Q: What is the target?

A: It is a transcriptional regulator from Alphaproteobacteria, possibly just one domain of it. The binder is an antibody Fv.

Q: The target sequence is MTTVSTICDTLGRRAIADRVGVGLTTVSNAATSNCFPAKWYILIKAMCDEEGIECPMYLFSFVASSPVNRQQCEAVPSSEDAA
The starting design is VH: QVQLVQSGAEVKKPGASVKVSCKASGYLSDEDWISWVRQAPGQGLEWMGVILGRGKTIYAQKLQGRVTMTTDTSTSTAYMELRSLRSDDTAVYYCARIANVAMDVWGQGTTVTVSS VL: DIQMTQSPSSLSASVGDRVTITCRASEDVEFLLSWYQQKPGKAPKLLIYAASTLQTGVPSRFSGSGSGTDFTLTISSLQPEDFATYYCQQSYFPSTFGQGTKLEIK

Predicted starting complex, target first:
């Protein structure tokens, strides 16, 4: 089953952080919540395509507005109290 | 609530450089994405590039080598510098914040006139 | 680069008319298409993102549809304040705009 964590494991969390311009902790937080920020979609999709892996839109925090985007990832109320 | 306020109009000679500022009135973190768009007189919108978090940039190919986009998080200000100016760089320059893969907040625009 | 072509380039319409503007991408952009309104001397204003999602504060007479390469912006009952130029934009990087559609109110 494709999750944010499995995408992160395959692509590498540092590679993602470098591509989208964020700290490693921010990528780890997305994996913990099983939800990428919607604005990252453009870049994460490109990375997934390069590796030949699935990049489901429901793992991104889009507003549900497209006929093909019926599900939204749920925001986790607190991200594991890591901080 | 983010509002973007840009620096004032500029008049430049060909060959000079211009640096336009874009100050957020709210919070602007080093993970916010700011795009720059320009519009020549009577023409449509032209995407120039985007600055992602931590200084990562992606530029329109035709401007590669002449444009630099930066941010200063301590002052919540983004900058766009365009070098080796030509008369066809005369335009209104806009900054915009990207949210949900679209530009939801725009600055008021900065007119840059390049004339000999 | 993905090229965006709008149709028509300009049109005139009366208050109350239904207006349709189309945008065609040279490549599949999925749903990553937004629409902006720009009035003379003003910055663009986001109307629609993700092809069909209405931006907060935008009147419900505006709607967007389409996916892939063909997209439509519809104004169901034109109002005097809708006189403007409309742009579509695809969000993949490098991003590109359509050439614009100037809407004049008769």
């Amino acid at each position: 089953m494709t999750t944010v964590s499995t995408i992160c494991d395959t692509l590498g969390r540092r590679a993602i952080a470098d591509r989208v311009g964020v700290g490693l902790t921010t990528v780890s937080n997305a994996a913990t919540s099983n939800c990428f920020p919607a604005k990252w979609y453009i870049l994460i999709k490109a990375m997934c395509d390069e590796e030949g892996i699935e990049c489901p839109m429901y793992l991104f925090s889009f507003v549900a507005s497209s006929p093909v985007n019926r599900q939204q990832c749920e925001a986790v109320p607190s991200s594991e109290d890591a901080a | 609530q983010v509002q973007l306020v840009q620096s004032g109009a500029e008049v430049k000679k060909p060959g000079a450089s211009v640096k336009v500022s874009c100050k957020a009135s709210g919070y602007l973190s080093d993970e916010d994405w700011i795009s720059w768009v320009r519009q020549a007189p009577g023409q449509g919108l032209e995407w120039m590039g985007v600055i992602l978090g931590r200084g990562k940039t992606i530029y329109a190919q035709k401007l590669q080598g002449r444009v630099t986009m930066t941010t200063d998080t301590s002052t919540s200000t983004a900058y766009m510098e365009l070098r080796s100016l030509r008369s066809d760089d005369t335009a209104v320059y806009y900054c915009a914040r990207i949210a949900n893969v679209a530009m939801d907040v725009w600055g008021q625009g900065t007119t840059v006139t390049v004339s000999s | 680069d993905i090229q965006m072509t709008q149709s028509p380039s300009s049109l005139s319409a009366s208050v109350g008319d239904r207006v349709t503007i189309t945008c065609r991408a040279s490549e599949d952009v999925e749903f990553l298409l937004s629409w902006y309104q720009q009035k003379p001397g003003k910055a663009p204003k986001l109307l629609i993102y993700a092809a069909s999602t209405l931006q907060t504060g935008v009147p419900s007479r505006f709607s967007g549809s389409g996916s892939g390469t063909d997209f439509t912006l519809t104004i169901s009952s034109l109002q005097p304040e809708d006189f403007a130029t409309y742009y579509c934009q695809q969000s993949y990087f490098p991003s590109t705009f359509g050439q614009g559609t100037k809407l004049e109110i008769k």
Where is the site?

A: It spans target residues Asp18 to Thr26, the helical stretch from Ala38 to Lys45, Met57, and the loop from Ser61 to Ala64. Numbering is sequential along each chain, and antibody residues are marked VH or VL. All structures and binding changes here are computational predictions, with no measurement to confirm them.

Q: What happens with VH Asp32Asn and Leu52Phe plus VL Glu30Asn and Phe93Tyr?

A: This mutant is predicted to weaken binding. The antibody docks differently: VH position 52 in CDR-H2 leaves target Val20, and VL position 30 in CDR-L1 loses its hydrogen bond to Tyr41. In CDR-L3, VL Tyr93 trades packing on Ile42 and Leu43 for backbone hydrogen bonds with Phe62 and Ala64, apparently a poor exchange.

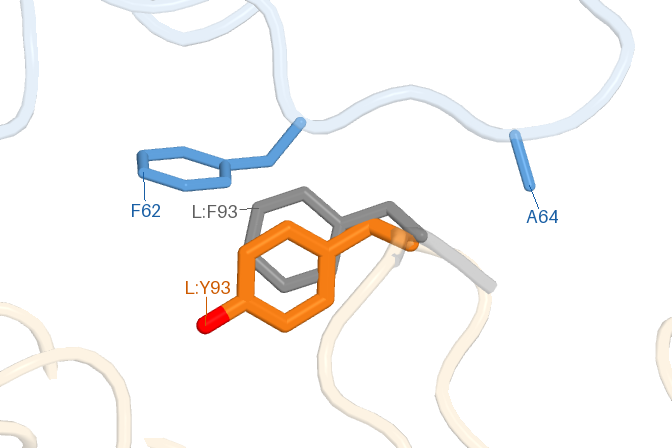
VL Phe93Tyr near target Phe62 and Ala64, with the old binder laid onto the new pose: old side chain gray, new orange, target blue. Only one of the repeated predictions is pictured each time, with dashes for its possible hydrogen bonds; the discussion ignores those that don't recur across predictions.

Q: And VH Glu31Asp with VL Leu32Phe, Thr53Trp and Phe93Gly?

A: The calculation disfavors it. In a shifted pose, the shorter VH Asp31 in CDR-H1 hydrogen-bonds to target Trp40 instead of Thr26. VL Phe32 and Trp53 find new packing, but VL Gly93 has no side chain to cover Ile42 and Leu43, which may outweigh those gains.

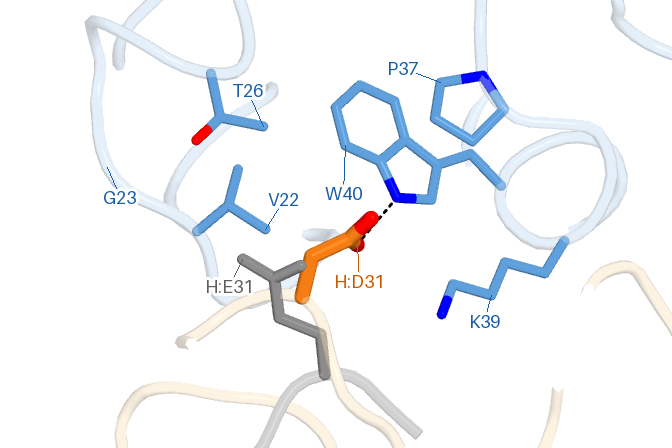
VH Glu31Asp with target Val22, Thr26, Lys39 and Trp40.

Q: What about VH Ile98Leu with VL Phe31Ser, Leu32Arg and Tyr92Ile?

A: It is expected to hurt badly, and no reliable complex emerges. In the starting design, VL Phe31 and Leu32 of CDR-L1 lie against target Met57, Phe62 and Tyr41. A small polar residue and a charged one plausibly suit that greasy surface poorly.

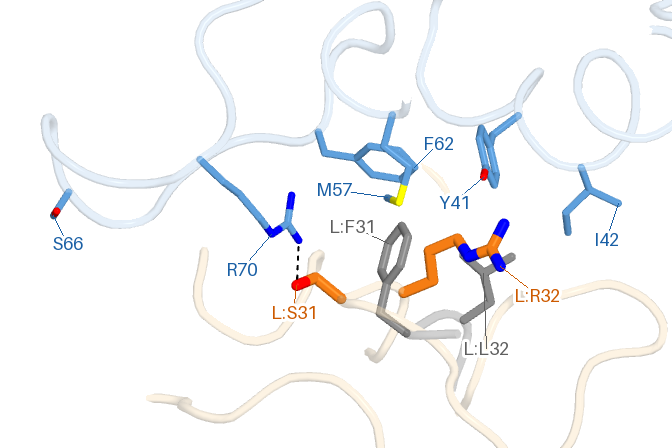
VL Leu32Arg and Phe31Ser with target Tyr41, Met57 and Phe62.

Q: How do VH Gly53Leu, Arg54His and Ile98Thr fare with VL Thr53His?

A: They are strongly disfavored by the calculation, which cannot settle on a pose. In CDR-H2, VH Gly53 normally skims target Val20 and Gly21, while VH Arg54 rests on Gly21 and Val22. Leucine may crowd that close approach, though the cause is uncertain.

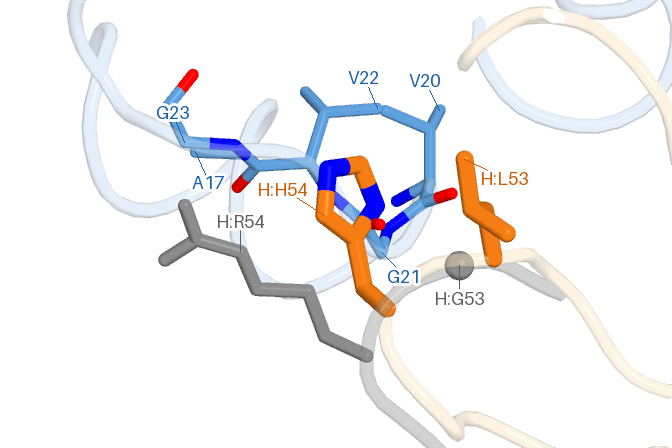
VH Arg54His and Gly53Leu, laid onto the earlier pose, near target Val20, Gly21 and Val22.

Q: Suppose VH Glu31Asp and Ile98Leu join VL Tyr92Thr and Phe93Leu.

A: Predicted binding is essentially unchanged. VH Asp31 lets go of target Val22 and Thr26 but keeps its backbone hydrogen bond to Lys39. VL Leu93 covers Ile42 and Leu43 as phenylalanine does, suggesting that this spot needs hydrophobic bulk but not necessarily a ring.

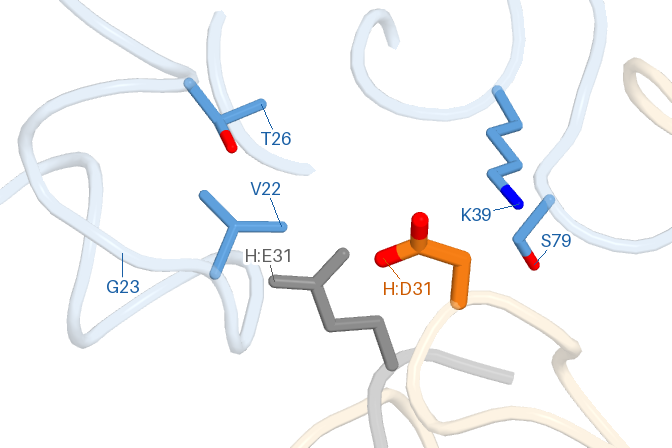
VH Glu31Asp with target Val22, Thr26 and Lys39.

Q: What of VH Trp33Gln and Val101Leu with VL Phe31Trp and Tyr49Arg, the last in the framework?

A: This mutant is predicted to diminish binding sharply, and its placement is too uncertain to read. It removes the CDR-H1 ring of VH Trp33 from target Lys39, Trp40 and Leu43, a broad surface that glutamine could hardly cover. It also enlarges VH Val101 and VL Phe31, both against Phe62, so crowding is possible too.

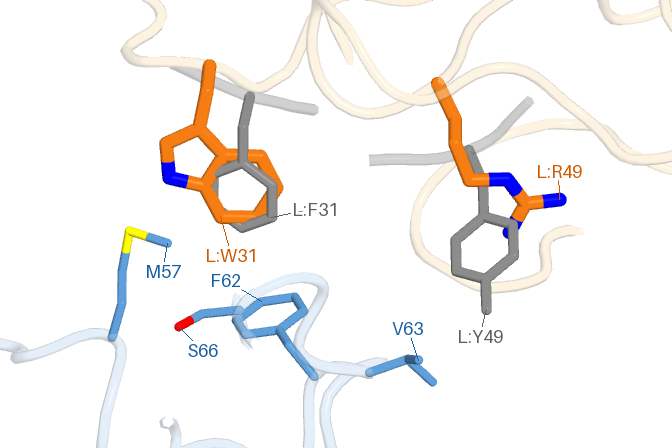
VL Phe31Trp and Tyr49Arg with target Met57, Phe62 and Val63.

Q: And VH Glu31Asp and Asn100Gly with VL Phe31Leu and Ser91Tyr?

A: The calculation rates it about level with the starting design. VH Asn100 in CDR-H3 only grazes the target here, so glycine probably costs little. As the pose shifts, VL Leu31 keeps target Met57 but loses Phe62, while VL Tyr92 gains packing on Ile42.

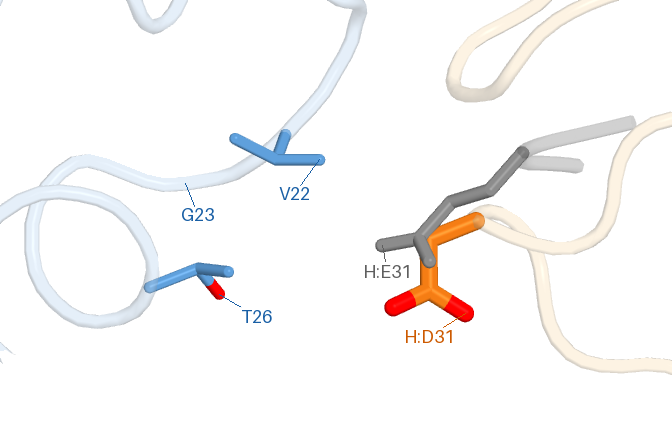
VH Glu31Asp beside target Val22, Gly23 and Thr26.

Q: What do VH Glu31Leu and VL Thr53Val do?

A: They are expected to hurt. Both replace a polar side chain with a hydrocarbon that cannot hydrogen-bond, and the bonds to target Thr26 and, from CDR-L2, Ser65 disappear. The antibody adopts another pose, with VH Leu31 against Tyr58.

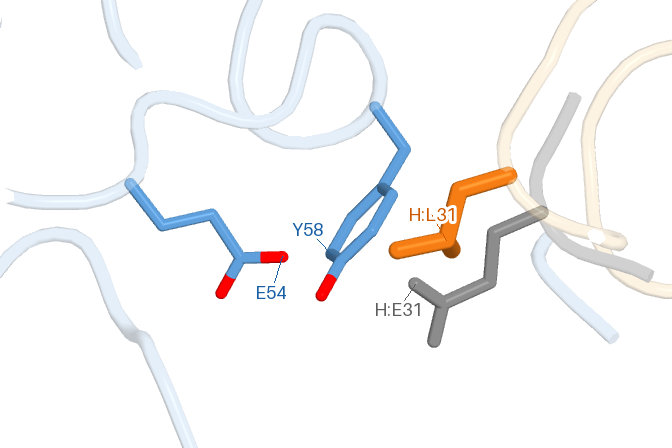
VH Glu31Leu near target Glu54 and Tyr58, with the old binder laid onto the new pose.

Q: What about VH Ile98Val in CDR-H3 with VL Ser95Gln in CDR-L3?

A: The pair is predicted to strengthen binding greatly, and becomes the best design so far. VH position 98 only brushes target Lys39 before and after, and VL position 95 makes no lasting contact. However, VH Asn100 now forms a backbone hydrogen bond with Lys39 and also bonds to the backbone of Ser61 and Phe62. The replacements may let CDR-H3 settle more closely, but neither can be credited alone.

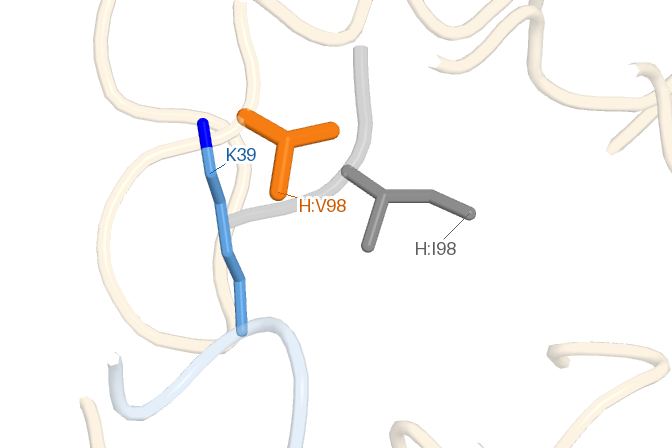
VH Ile98Val beside target Lys39.

Q: On that new background, how do VH Leu52Phe, Lys56Thr, Arg97Tyr and Asp104Gln fare?

A: The calculation disfavors them heavily. VH Phe52 keeps target Val20 and adds Leu43, but the shorter VH Thr56 no longer reaches Arg19. VH Arg54 comes off Gly21 and Val22, and VH Trp33 off Trp40. VH Arg97 and Asp104 often form a salt bridge at the base of CDR-H3, so replacing them may also unsettle that loop.

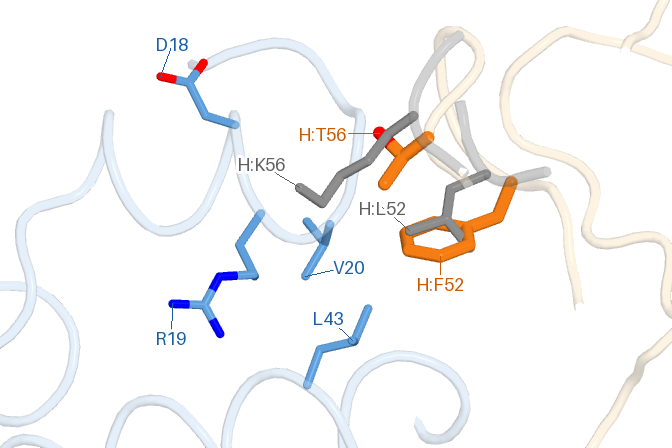
VH Leu52Phe and Lys56Thr with target Arg19, Val20 and Leu43.

Q: And VH Glu31Asp, Gly53Phe and Val105Leu with VL Tyr92Phe?

A: Binding is predicted to weaken greatly. VH Phe53 packs on target Arg19 through Gly21 and on Leu43, but the pose shifts and VH Asn100 loses its hydrogen bonds. VH Asp31 also gives up Val22, Gly23 and Thr26. The added packing seems to come at the expense of the overall fit.

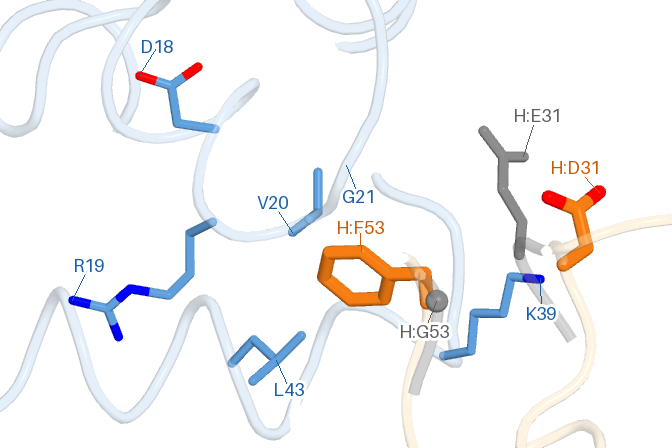
VH Glu31Asp and Gly53Phe near target Val20, Gly21, Lys39 and Leu43, with the old binder laid onto the new pose.

Q: What happens with VH Trp33Tyr, Gly53His and Asp104Asn plus VL Gln55Thr?

A: They are expected to hurt substantially. The antibody binds in another orientation, with VH Tyr33 packing on target Met57 and hydrogen-bonding to Glu74 and the Tyr58 backbone. Keeping a ring there does not preserve the tryptophan's original contacts, although the bulkier VH His53 could equally drive the move.

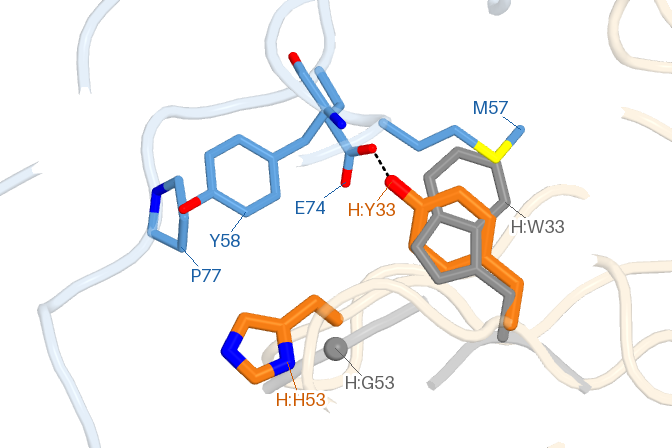
VH Trp33Tyr and Gly53His near target Met57, Tyr58 and Glu74, with the old binder laid onto the new pose.

Q: How about VH Glu31Ser with VL Tyr92His?

A: This mutant is predicted to diminish binding. VH Ser31 keeps the backbone bond to target Lys39 but appears too short for Gly23 and Thr26. VL His92 in CDR-L3 only grazes Ile42, where tyrosine packs in the best design so far. The pose shifts, and the VH Asn100 hydrogen bonds vanish.

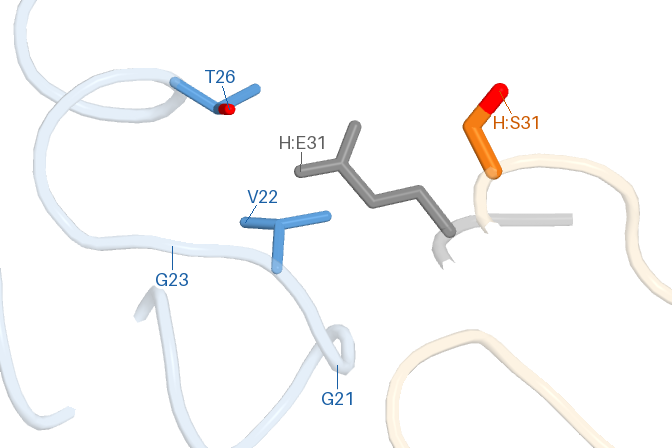
VH Glu31Ser with target Val22, Gly23 and Thr26.

Q: And VH Val101Asn with VL Thr53Ser?

A: The calculation disfavors the pair. At CDR-H3 position 101, valine packs on target Ala38 and Phe62, whereas asparagine hydrogen-bonds to the Ala38 backbone. Neighboring VH Asn100 loses its own bonds. VL position 53 has little contact either way, so the lost nonpolar packing is the likelier cause.

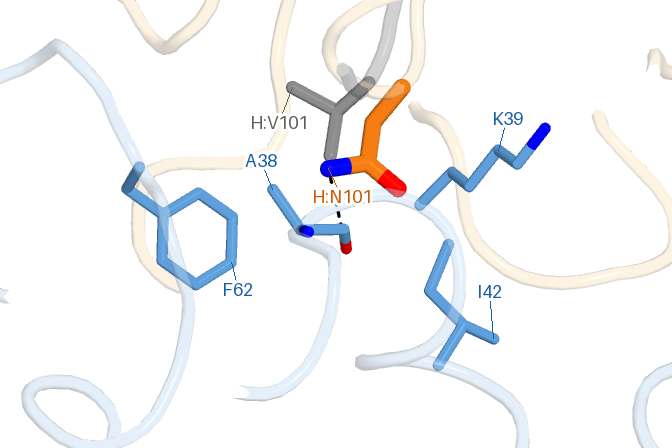
VH Val101Asn with target Ala38 and Phe62.

Q: What of VH Tyr27Ser and Asp30Glu with VL Ser91Phe and Tyr92Asn?

A: These are predicted to boost binding, and all carry forward into the best design so far. In CDR-H1, VH Asp30 merely brushes target Gly21, but the longer glutamate packs on Val22 and hydrogen-bonds to Thr26 and the Gly23 backbone, taking over part of VH Glu31's role. VL Phe91 adds packing on Lys39, VL Asn92 still meets Ile42, and VH Ser27 stays clear of the target. The individual contributions cannot be separated.

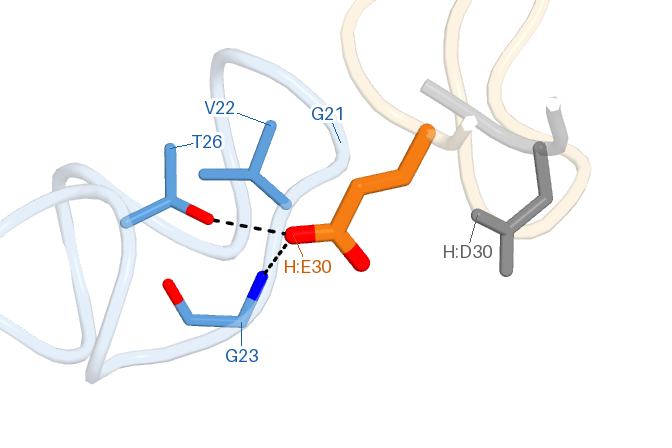
VH Asp30Glu with target Val22, Gly23 and Thr26.

Q: From there, what do VH Glu31Tyr and Gly53Met do with VL Phe91Met and Asn92Asp?

A: They are strongly disfavored by the calculation, and no dependable pose results. The mutant adds bulk beside target Thr26 and Gly21, removes the ring on Lys39 and puts a charge near the nonpolar Ile42. Any of these could spoil the fit.

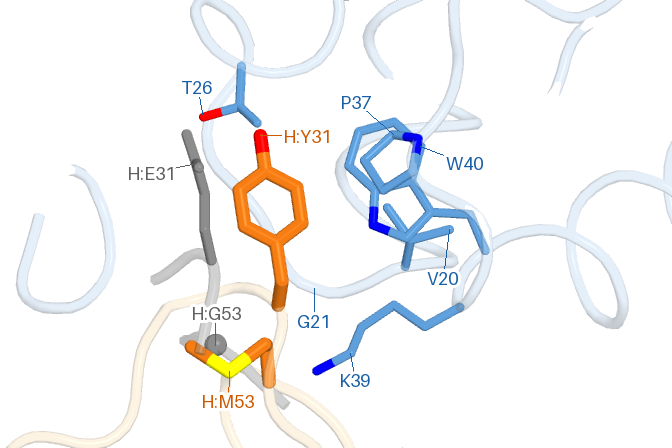
VH Glu31Tyr and Gly53Met with target Val20, Gly21, Thr26 and Lys39.

Q: And VL Leu32Phe with VL Asn92Arg?

A: A large weakening of binding is predicted. VL Phe32 adds target Ile42 to its packing on Tyr41 and Phe62, while VL Arg92 hardly reaches Ile42. VH Glu31 loses Thr26, and VH Val98 and Asn100 lose contacts with Lys39. The larger VL side chains may lever VH away.

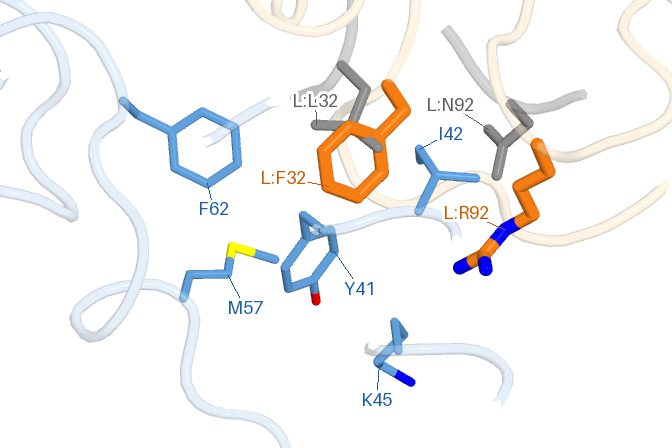
VL Leu32Phe and Asn92Arg with target Tyr41, Ile42 and Phe62.

Q: What about VH Glu31Trp with VH Arg54Lys?

A: It is expected to hurt considerably. VH Lys54 keeps arginine's packing on target Gly21 and Val22, while VH Trp31 trades Thr26 for Val22. Farther off, VH Asn100 loses both its packing and its hydrogen bond to Phe62. The local contacts alone do not explain so large a drop.

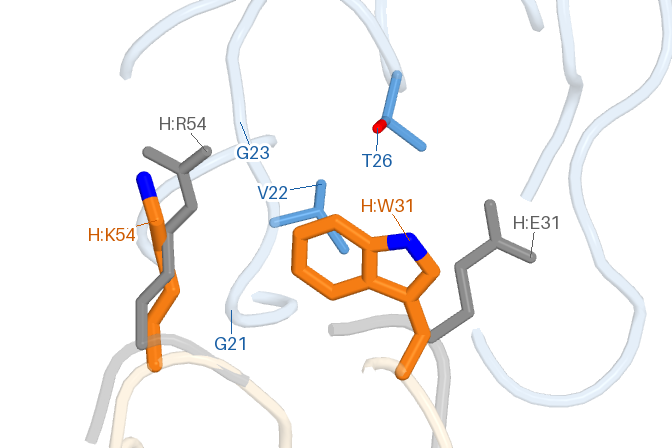
VH Glu31Trp and Arg54Lys with target Gly21, Val22 and Thr26.

Q: Which design comes out best overall?

A: It carries VH Tyr27Ser, Asp30Glu and Ile98Val with VL Ser91Phe, Tyr92Asn and Ser95Gln. It is predicted to bind far more strongly than the starting design, and its interface is modelled with confidence.
Its sequence is VH: QVQLVQSGAEVKKPGASVKVSCKASGSLSEEDWISWVRQAPGQGLEWMGVILGRGKTIYAQKLQGRVTMTTDTSTSTAYMELRSLRSDDTAVYYCARVANVAMDVWGQGTTVTVSS VL: DIQMTQSPSSLSASVGDRVTITCRASEDVEFLLSWYQQKPGKAPKLLIYAASTLQTGVPSRFSGSGSGTDFTLTISSLQPEDFATYYCQQFNFPQTFGQGTKLEIK

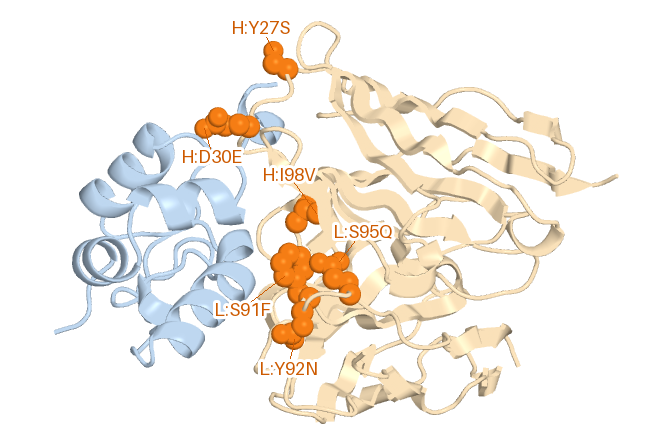
The final complex, with the target pale blue, the binder pale orange and side chains that differ from the start as orange spheres.

Q: What does this target want from a binder?

A: The predictions favor hydrophobic cover: VH Trp33 on target Lys39, Trp40 and Leu43, VH Leu52 on Val20, VH Val101 on Ala38 and Phe62, and VL Phe31 and Leu32 on Met57, Tyr41 and Phe62. VL Phe91 lies on Lys39, and VL position 93 suits phenylalanine or leucine against Ile42 and Leu43.

They also favor well-placed polar groups: VH Glu30 and Glu31 near Thr26, VL Glu30 at Tyr41, and VH Asn100 bonded to the target backbone, with the compact VH Val98 nearby. The long VH Arg54 and Lys56 rest along Arg19 to Val22.

They argue against enlarging VH Gly53 or VL Leu32, replacing VH Trp33, putting large nonpolar residues at VH position 31, and swapping hydrophobic contacts for polar ones. Those replacements all come with others, so each warning is an inference. Above all, the predictions disfavor extra local contacts gained at the cost of the pose or of VH Asn100's hydrogen bonds.